User: How does a binder grip a helical surface crowded with acidic side chains, with only small greasy patches among them? The target is a bacterial coiled coil domain-containing protein, and the binder is a 65-residue minibinder.

Target: MTTQEAYVEKVKSKIDQWNAEIEKFQAKARGAKADARIEYEEQVEELKDRRDALQEKVADLEKAGGQAWEDLKAGAEKALGEVESAFAKARDRFTLH

Starting binder: NEQRERFARILRKSKFELAVKIAMYKAAKAAPDHNSPPGKRTIRRLERRIRFLEKRIAYLEELLQ

A model of the two together, with the target as the first chain:
């Protein structure tokens, strides 16, 4: 397994974990009162946007092979950090009401 | 009341955005590069947003009924 393949597998595993969290947030949104539900659903949509952007970076990285890998990794790392930040903010918002 | 007026405004904005996104979706599907990786990504993003807006509209219409 190459360093590139190991990185891709690690990020895909994180995405699977985030998909599970999105499902939990969606369930909480469905149980909320109307005004909170509208806000929570918009937050869930933002999480899905960030996840999709990361998935696109990973797909580009997976296709690139070795010669473009390091340049694409930098973009994937930035997108990964944005997803982590978005989920941290969402956890605070969903627990703080 | 103010809360029902707020939900009605959100419903109107959602319907407007949906119309815009449907137009963008149709244009993206008709573009020569729709099967390219960037074209496919654009179409998928529009499809997801359209589905989201349709669900929100249905919810708000039920709520304001």
């Amino acid at each position: 397994m190459t360093t590139q393949e190991a990185y891709v597998e690690k990020v895909k595993s994180k995405i699977d974990q985030w998909n599970a969290e999105i499902e939990k947030f969606q369930a909480k949104a469905r149980g909320a009162k109307a005004d909170a539900r509208i806000e929570y659903e918009e937050q869930v949509e933002e999480l899905k946007d960030r996840r999709d952007a990361l998935q696109e970076k990973v797909a580009d990285l997976e296709k690139a092979g070795g010669q473009a890998w390091e340049d694409l990794k930098a973009g994937a790392e930035k997108a990964l950090g944005e997803v982590e930040s978005a989920f941290a903010k969402a956890r605070d918002r969903f627990t703080l009401h | 009341n103010e809360q029902r007026e707020r939900f009605a405004r959100i419903l109107r904005k959602s319907k407007f955005e949906l119309a815009v996104k449907i137009a963008m979706y149709k244009a993206a599907k008709a573009a020569p590069d729709h099967n390219s990786p960037p074209g496919k990504r654009t179409i998928r993003r529009l499809e997801r947003r359209i589905r989201f807006l349709e669900k929100r509209i249905a919810y708000l219409e039920e709520l304001l009924q």

Advisor: The starting binder's second helix sets arginines against target acids from Glu42 to Asp60, while hydrophobic residues from both helices cover target Ala34 and Ile38. All structures and binding effects here are model predictions, not experimental findings. Each mutant is compared with the parent, the best binder so far.

User: What do R6L and R49S do? Binder Arg6 grazes target Asp35, and Arg49 forms a salt bridge with target Glu42.

Advisor: The pair is expected to hurt. Neither new residue keeps a steady contact, and the lost bridge is the likeliest cost.

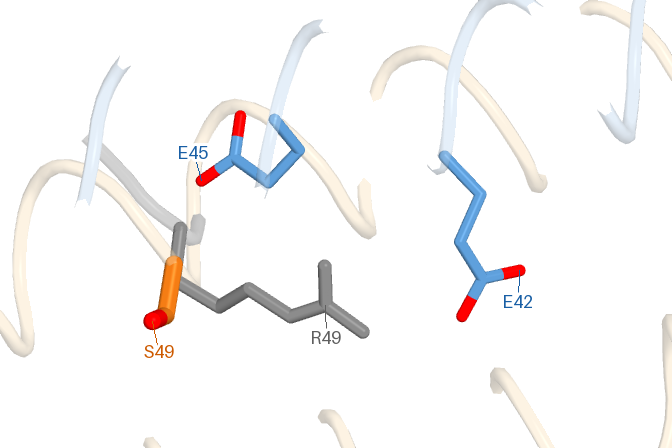
R49S near target Glu42 and Glu45, with the old side chain gray, the new one orange and target residues blue. These views use one predicted model apiece and draw its polar contacts as dashes; the text counts only contacts that most of the models share.

User: And R48L with F52W? Binder Arg48 bridges target Glu45, Asp49 and Asp52, while Phe52 rests against target Glu41 and Glu45.

Advisor: Predicted affinity decreases sharply, and the binder has no reliable placement. Lost charge pairing or the bulkier ring could be responsible.

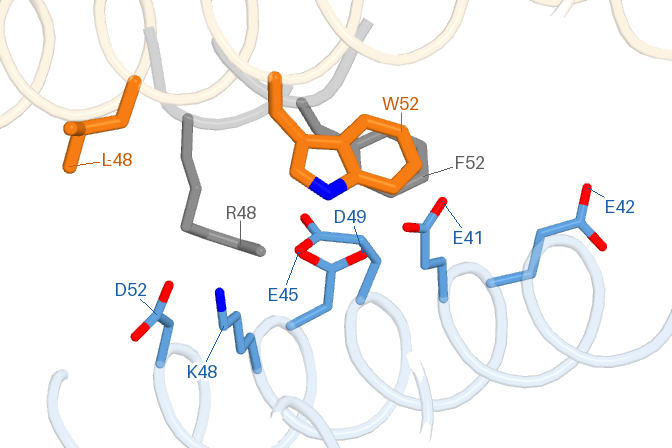
F52W and R48L near target Glu41, Glu45, Asp49 and Asp52.

User: What about R41N and R56W? Binder Arg41 bridges target Glu56 and Asp60. Arg56 bridges target Glu42 and hydrogen-bonds to the backbone of target Ile38.

Advisor: This mutant scores far below the parent, with its position uncertain. Removing positive charges at widely separated points may loosen the whole helix's hold.

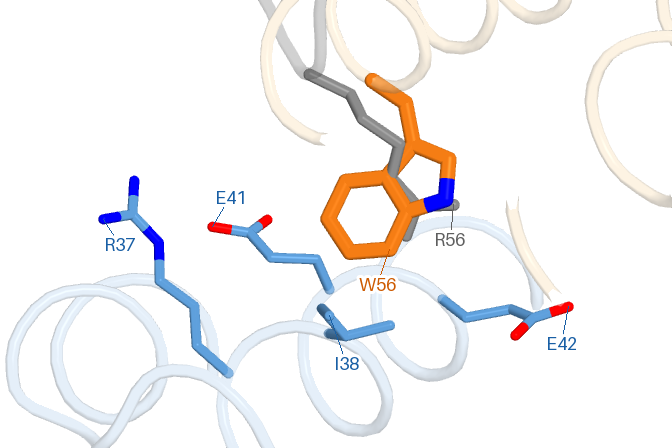
R56W near target Ile38, Glu41 and Glu42.

User: Binder Pro37 has no lasting target contact. What does P37R do?

Advisor: Predicted affinity is essentially unchanged, and the swap is not kept. Arg37 bridges target Asp60, while binder Arg44 replaces Arg45 in pairing with target Glu56. The added bridge brings no evident net gain.

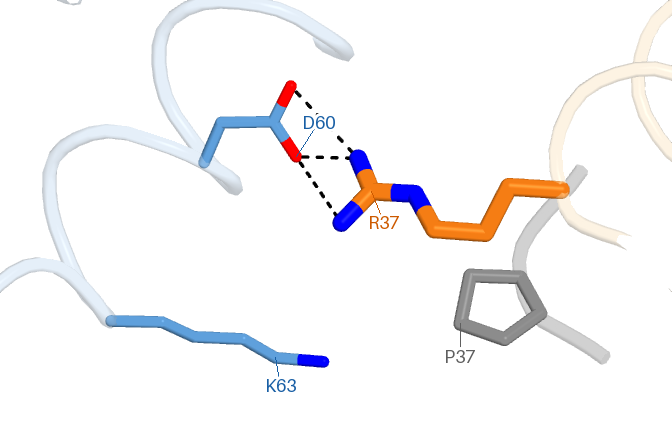
P37R near target Asp60 and Lys63.

User: How do R48H and R56F fare? Those arginines pair with the target's Glu45, Asp49 and Asp52 cluster and with its Glu42, respectively.

Advisor: They are expected to hurt badly, and no dependable complex emerges. Histidine is mostly neutral and phenylalanine uncharged, so both probably leave acids without partners.

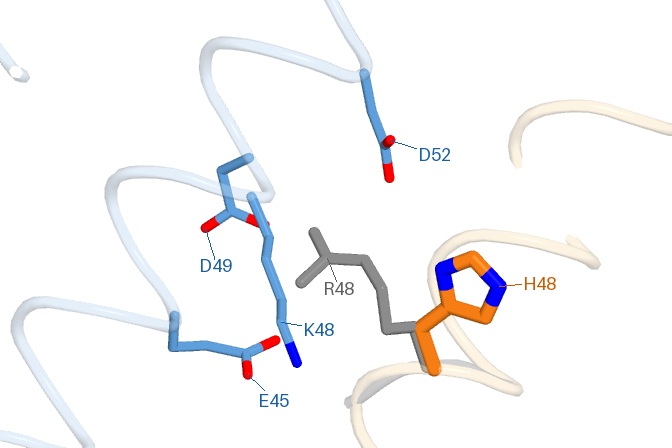
R48H overlaid on the parent's pose, near target Glu45, Asp49 and Asp52.

User: And Q3N with R56H? Binder Gln3 brushes target Asp35, and Arg56 holds target Glu42 and the Ile38 backbone.

Advisor: The mutant scores below the parent. Asn3 still brushes Asp35, and binder His56 and Tyr59 lean on Ile38. That packing apparently cannot replace arginine's bridge and hydrogen bond.

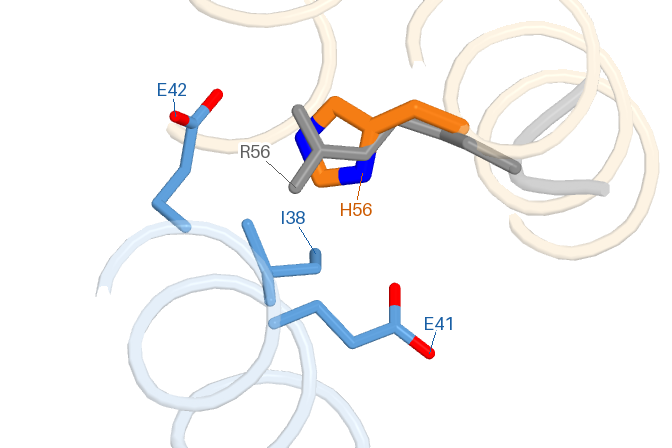
R56H near target Ile38, Glu41 and Glu42.

User: Binder Leu63 sits against target Ala34. What about L63K?

Advisor: Predicted affinity decreases. Lysine only skims Ala34, and binder Arg41 loses its bridge to target Asp60. Alanine's methyl group likely prefers a nonpolar neighbor, even on this acidic target.

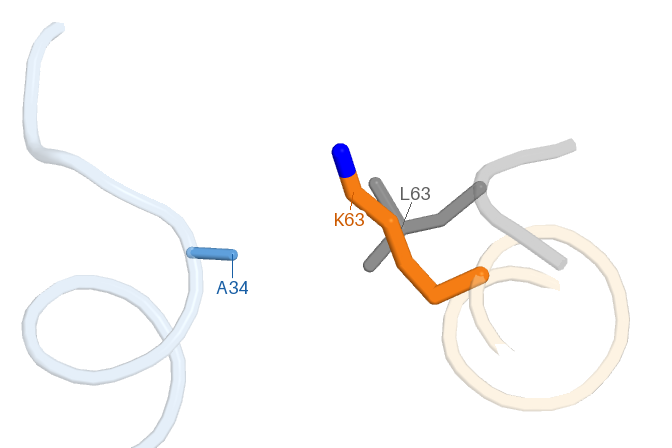
L63K near target Ala34.

User: Suppose L63K comes with F7V, R41M and F52I. Besides Leu63 on target Ala34, binder Phe7 covers Ala34, Asp35 and Ile38, Arg41 bridges Glu56 and Asp60, and Phe52 meets Glu41 and Glu45.

Advisor: The combination scores far below the parent and has no trustworthy docking. Losing two rings and the bridges plausibly compounds the cost of L63K.

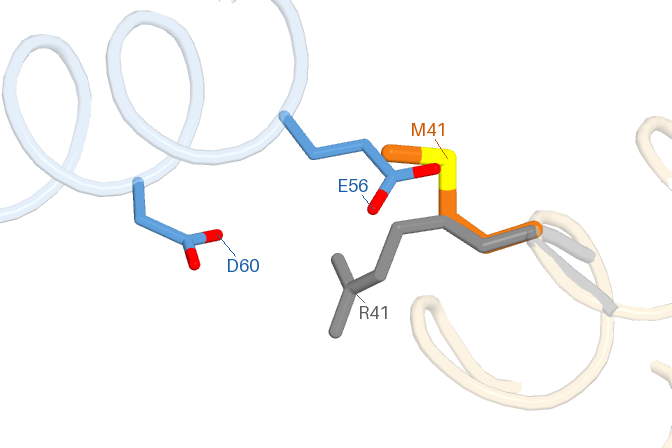
R41M overlaid on the parent's pose, near target Glu56 and Asp60.

User: What of R48Y and F52D? Binder Arg48 pairs with the target's acid cluster, and Phe52 lies on target Glu41 and Glu45.

Advisor: Predicted affinity decreases steeply, leaving the arrangement unresolved. Tyrosine removes a positive charge and aspartate puts a negative one beside glutamates, so repulsion is a reasonable suspect.

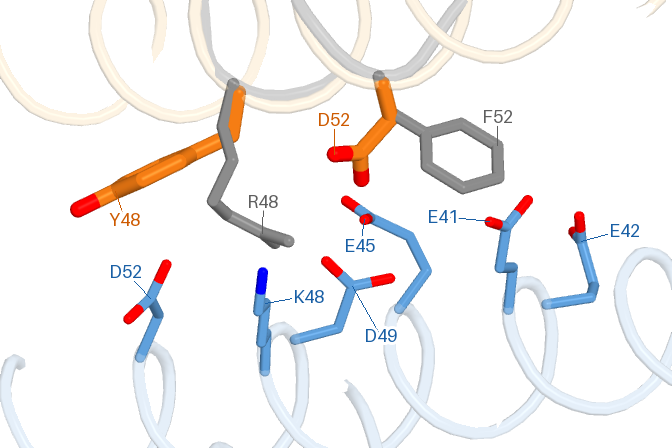
R48Y and F52D overlaid on the parent's pose, near target Glu41, Glu45, Asp49 and Asp52.

User: And R41K with Y59E? Binder Arg41 bridges target Glu56 and Asp60, and Tyr59 lies against target Ala34 and Arg37.

Advisor: These are expected to hurt. Lys41 touches Glu56 without bridging, and Glu59 pairs with target Arg37 but sits near target Glu41. Binder Arg6 gains a bridge to target Glu39, while Phe7 leaves Ala34. The new bridges seemingly fail to repay the losses.

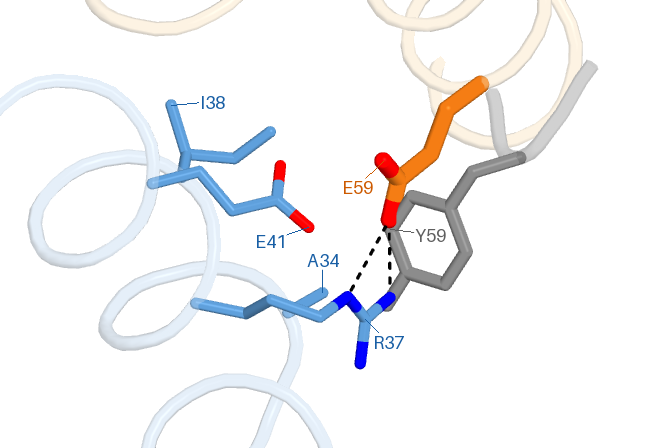
Y59E near target Ala34, Arg37, Ile38 and Glu41.

User: What about N1S and R41F? Binder Asn1, in a loop, has no steady partner, and Arg41 bridges target Glu56 and Asp60.

Advisor: The mutant scores above the parent and replaces it. Phe41 spreads over target Asp52, Ala53 and Glu56, and binder Arg45 shifts its bridge from Glu56 to target Asp49. Ser1 stays out of contact, so the ring probably drives the gain by covering alanine and the acids' carbon stems.

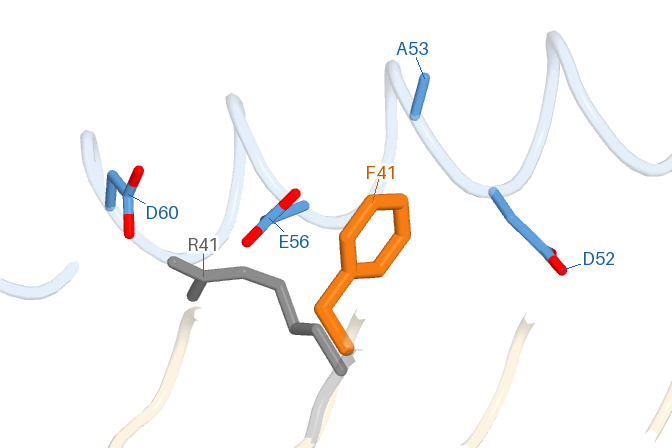
R41F near target Asp52, Ala53, Glu56 and Asp60.

User: With binder Phe41 on target Asp52, Ala53 and Glu56, what does F41L do?

Advisor: Predicted affinity decreases, so phenylalanine stays. Leucine reaches only Glu56, suggesting that this patch needs breadth as well as greasiness.

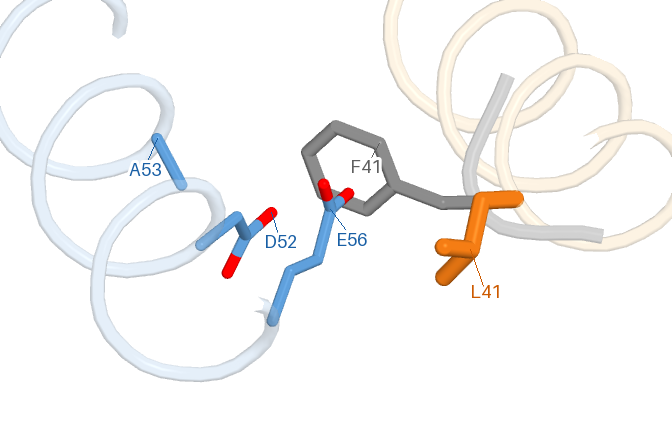
F41L near target Asp52, Ala53 and Glu56.

User: And R48K? Binder Arg48 bridges target Glu45, Asp49 and Asp52, and also touches target Lys48.

Advisor: It is expected to help, and this mutant becomes the parent. Lysine keeps only the Asp52 bridge, and binder Arg56 loses its hydrogen bond to target Ile38. The charge is preserved, but the contacts do not explain the gain.

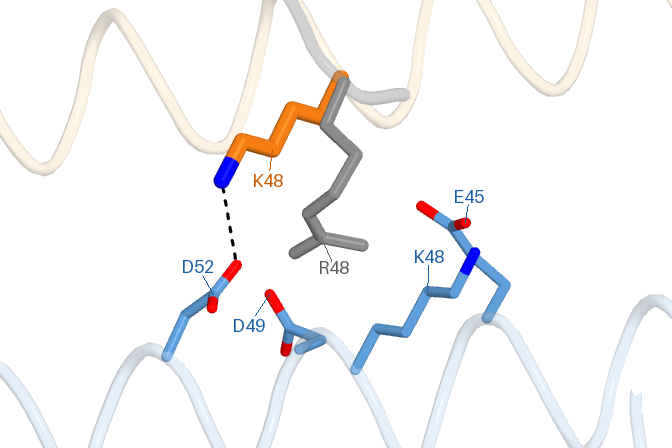
R48K near target Glu45, Lys48, Asp49 and Asp52.

User: How about I10A and R56E? Binder Ile10 touches target Ile38, and Arg56 bridges target Glu42.

Advisor: They score far below the parent, without a credible binding position. Glutamate would likely repel Glu42, and alanine offers Ile38 less cover.

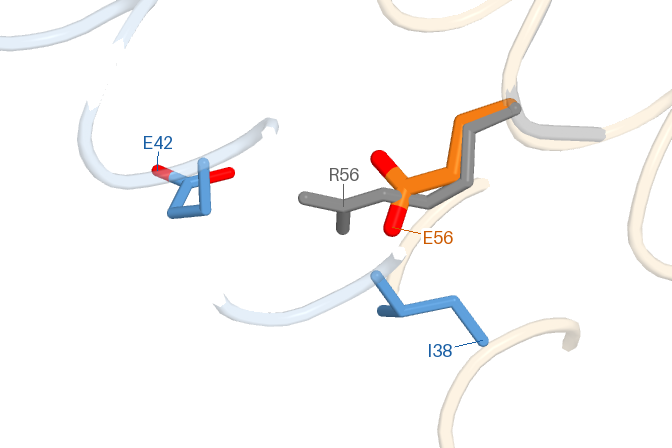
R56E overlaid on the parent's pose, near target Ile38 and Glu42.

User: What about R6Y, P37R, L60V and E61K? Binder Arg6 grazes target Asp35, Pro37 now skims target Glu56 and Lys63, Leu60 meets target Ile38, and Glu61 has no steady partner.

Advisor: Predicted affinity increases, and all four swaps carry forward. Tyr6 settles against Asp35. Binder Arg37 bridges target Glu56 and Asp60 and hydrogen-bonds to the Glu56 backbone, despite nearby target Lys63. Val60 only brushes Ile38, Lys61 makes no lasting contact, and binder Leu63 regains target Ala34. Arg37 may now serve the acids that Arg41 once held, but no swap can be credited alone.

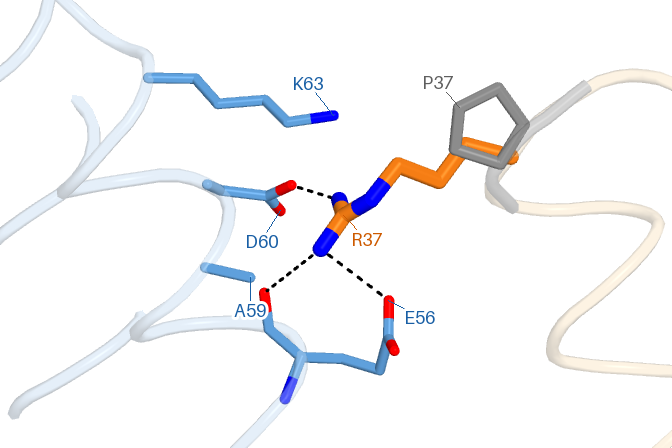
P37R near target Glu56, Ala59, Asp60 and Lys63.

User: And Y6R, R37N, K48L and F52L? Binder Tyr6 touches target Asp35, Arg37 bridges Glu56 and Asp60, Lys48 bridges Asp52, and Phe52 covers Glu41, Glu42 and Glu45.

Advisor: The set is expected to hurt greatly, and the binder's placement becomes unreliable. Giving up salt bridges and aromatic cover together probably removes too much.

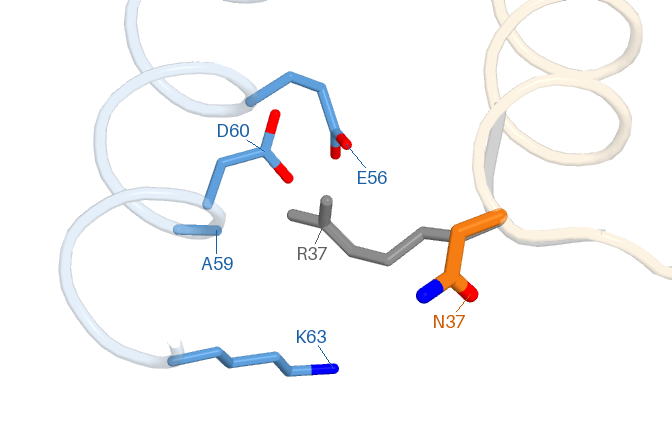
R37N overlaid on the parent's pose, near target Glu56, Asp60 and Lys63.

User: What of R37Y, F41I, F52I and L63F? Binder Arg37 bridges target Glu56 and Asp60, Phe41 covers the Ala53 patch, Phe52 the glutamates, and Leu63 meets Ala34.

Advisor: This mutant scores far below the parent, with no convincing docked structure. Isoleucines likely cover less than the rings and tyrosine cannot form salt bridges, though the effects are inseparable.

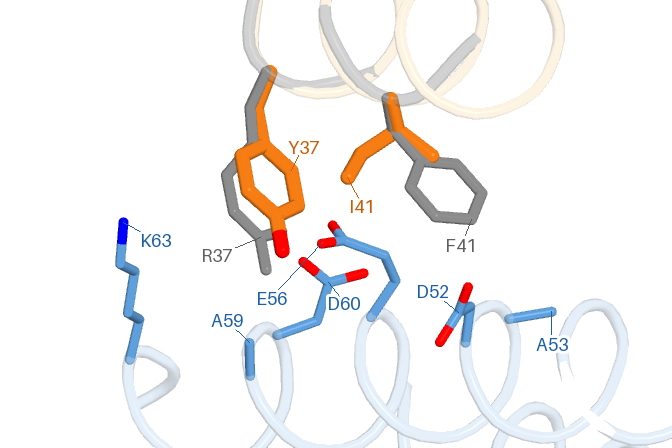
R37Y and F41I overlaid on the parent's pose, near target Asp52, Ala53, Glu56 and Asp60.

User: Which design comes out best, and what does this target want?

Advisor: The best carries N1S, R6Y, P37R, R41F, R48K, L60V and E61K. It scores far above the start, with a confidently predicted interface.

Final binder: SEQREYFARILRKSKFELAVKIAMYKAAKAAPDHNSRPGKFTIRRLEKRIRFLEKRIAYVKELLQ

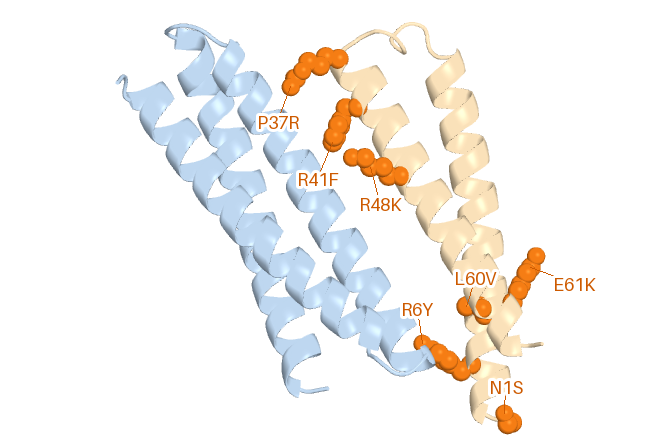
The final complex, with the target pale blue, the binder pale orange and side chains that differ from the start as orange spheres.

The predictions favor positive charges along the binder's second helix: Arg37 for target Glu56 and Asp60, Arg45 for Asp49, Lys48 for Asp52, and Arg49 and Arg56 for Glu42. Between them, they favor broad rings, with binder Phe41 over target Ala53 and Phe52 across the glutamates. The target's stretch from Ala34 to Ile38 suits aromatic or nonpolar cover from binder Tyr6, Phe7, Tyr59 and Leu63.

They disfavor leucine at binder position 41 and lysine at 63. They also disfavor acids facing the target's glutamates, removing the positive charge at 48 or 56, and replacing Phe52, although that evidence comes only from combined swaps. More salt bridges do not by themselves mean higher predicted affinity.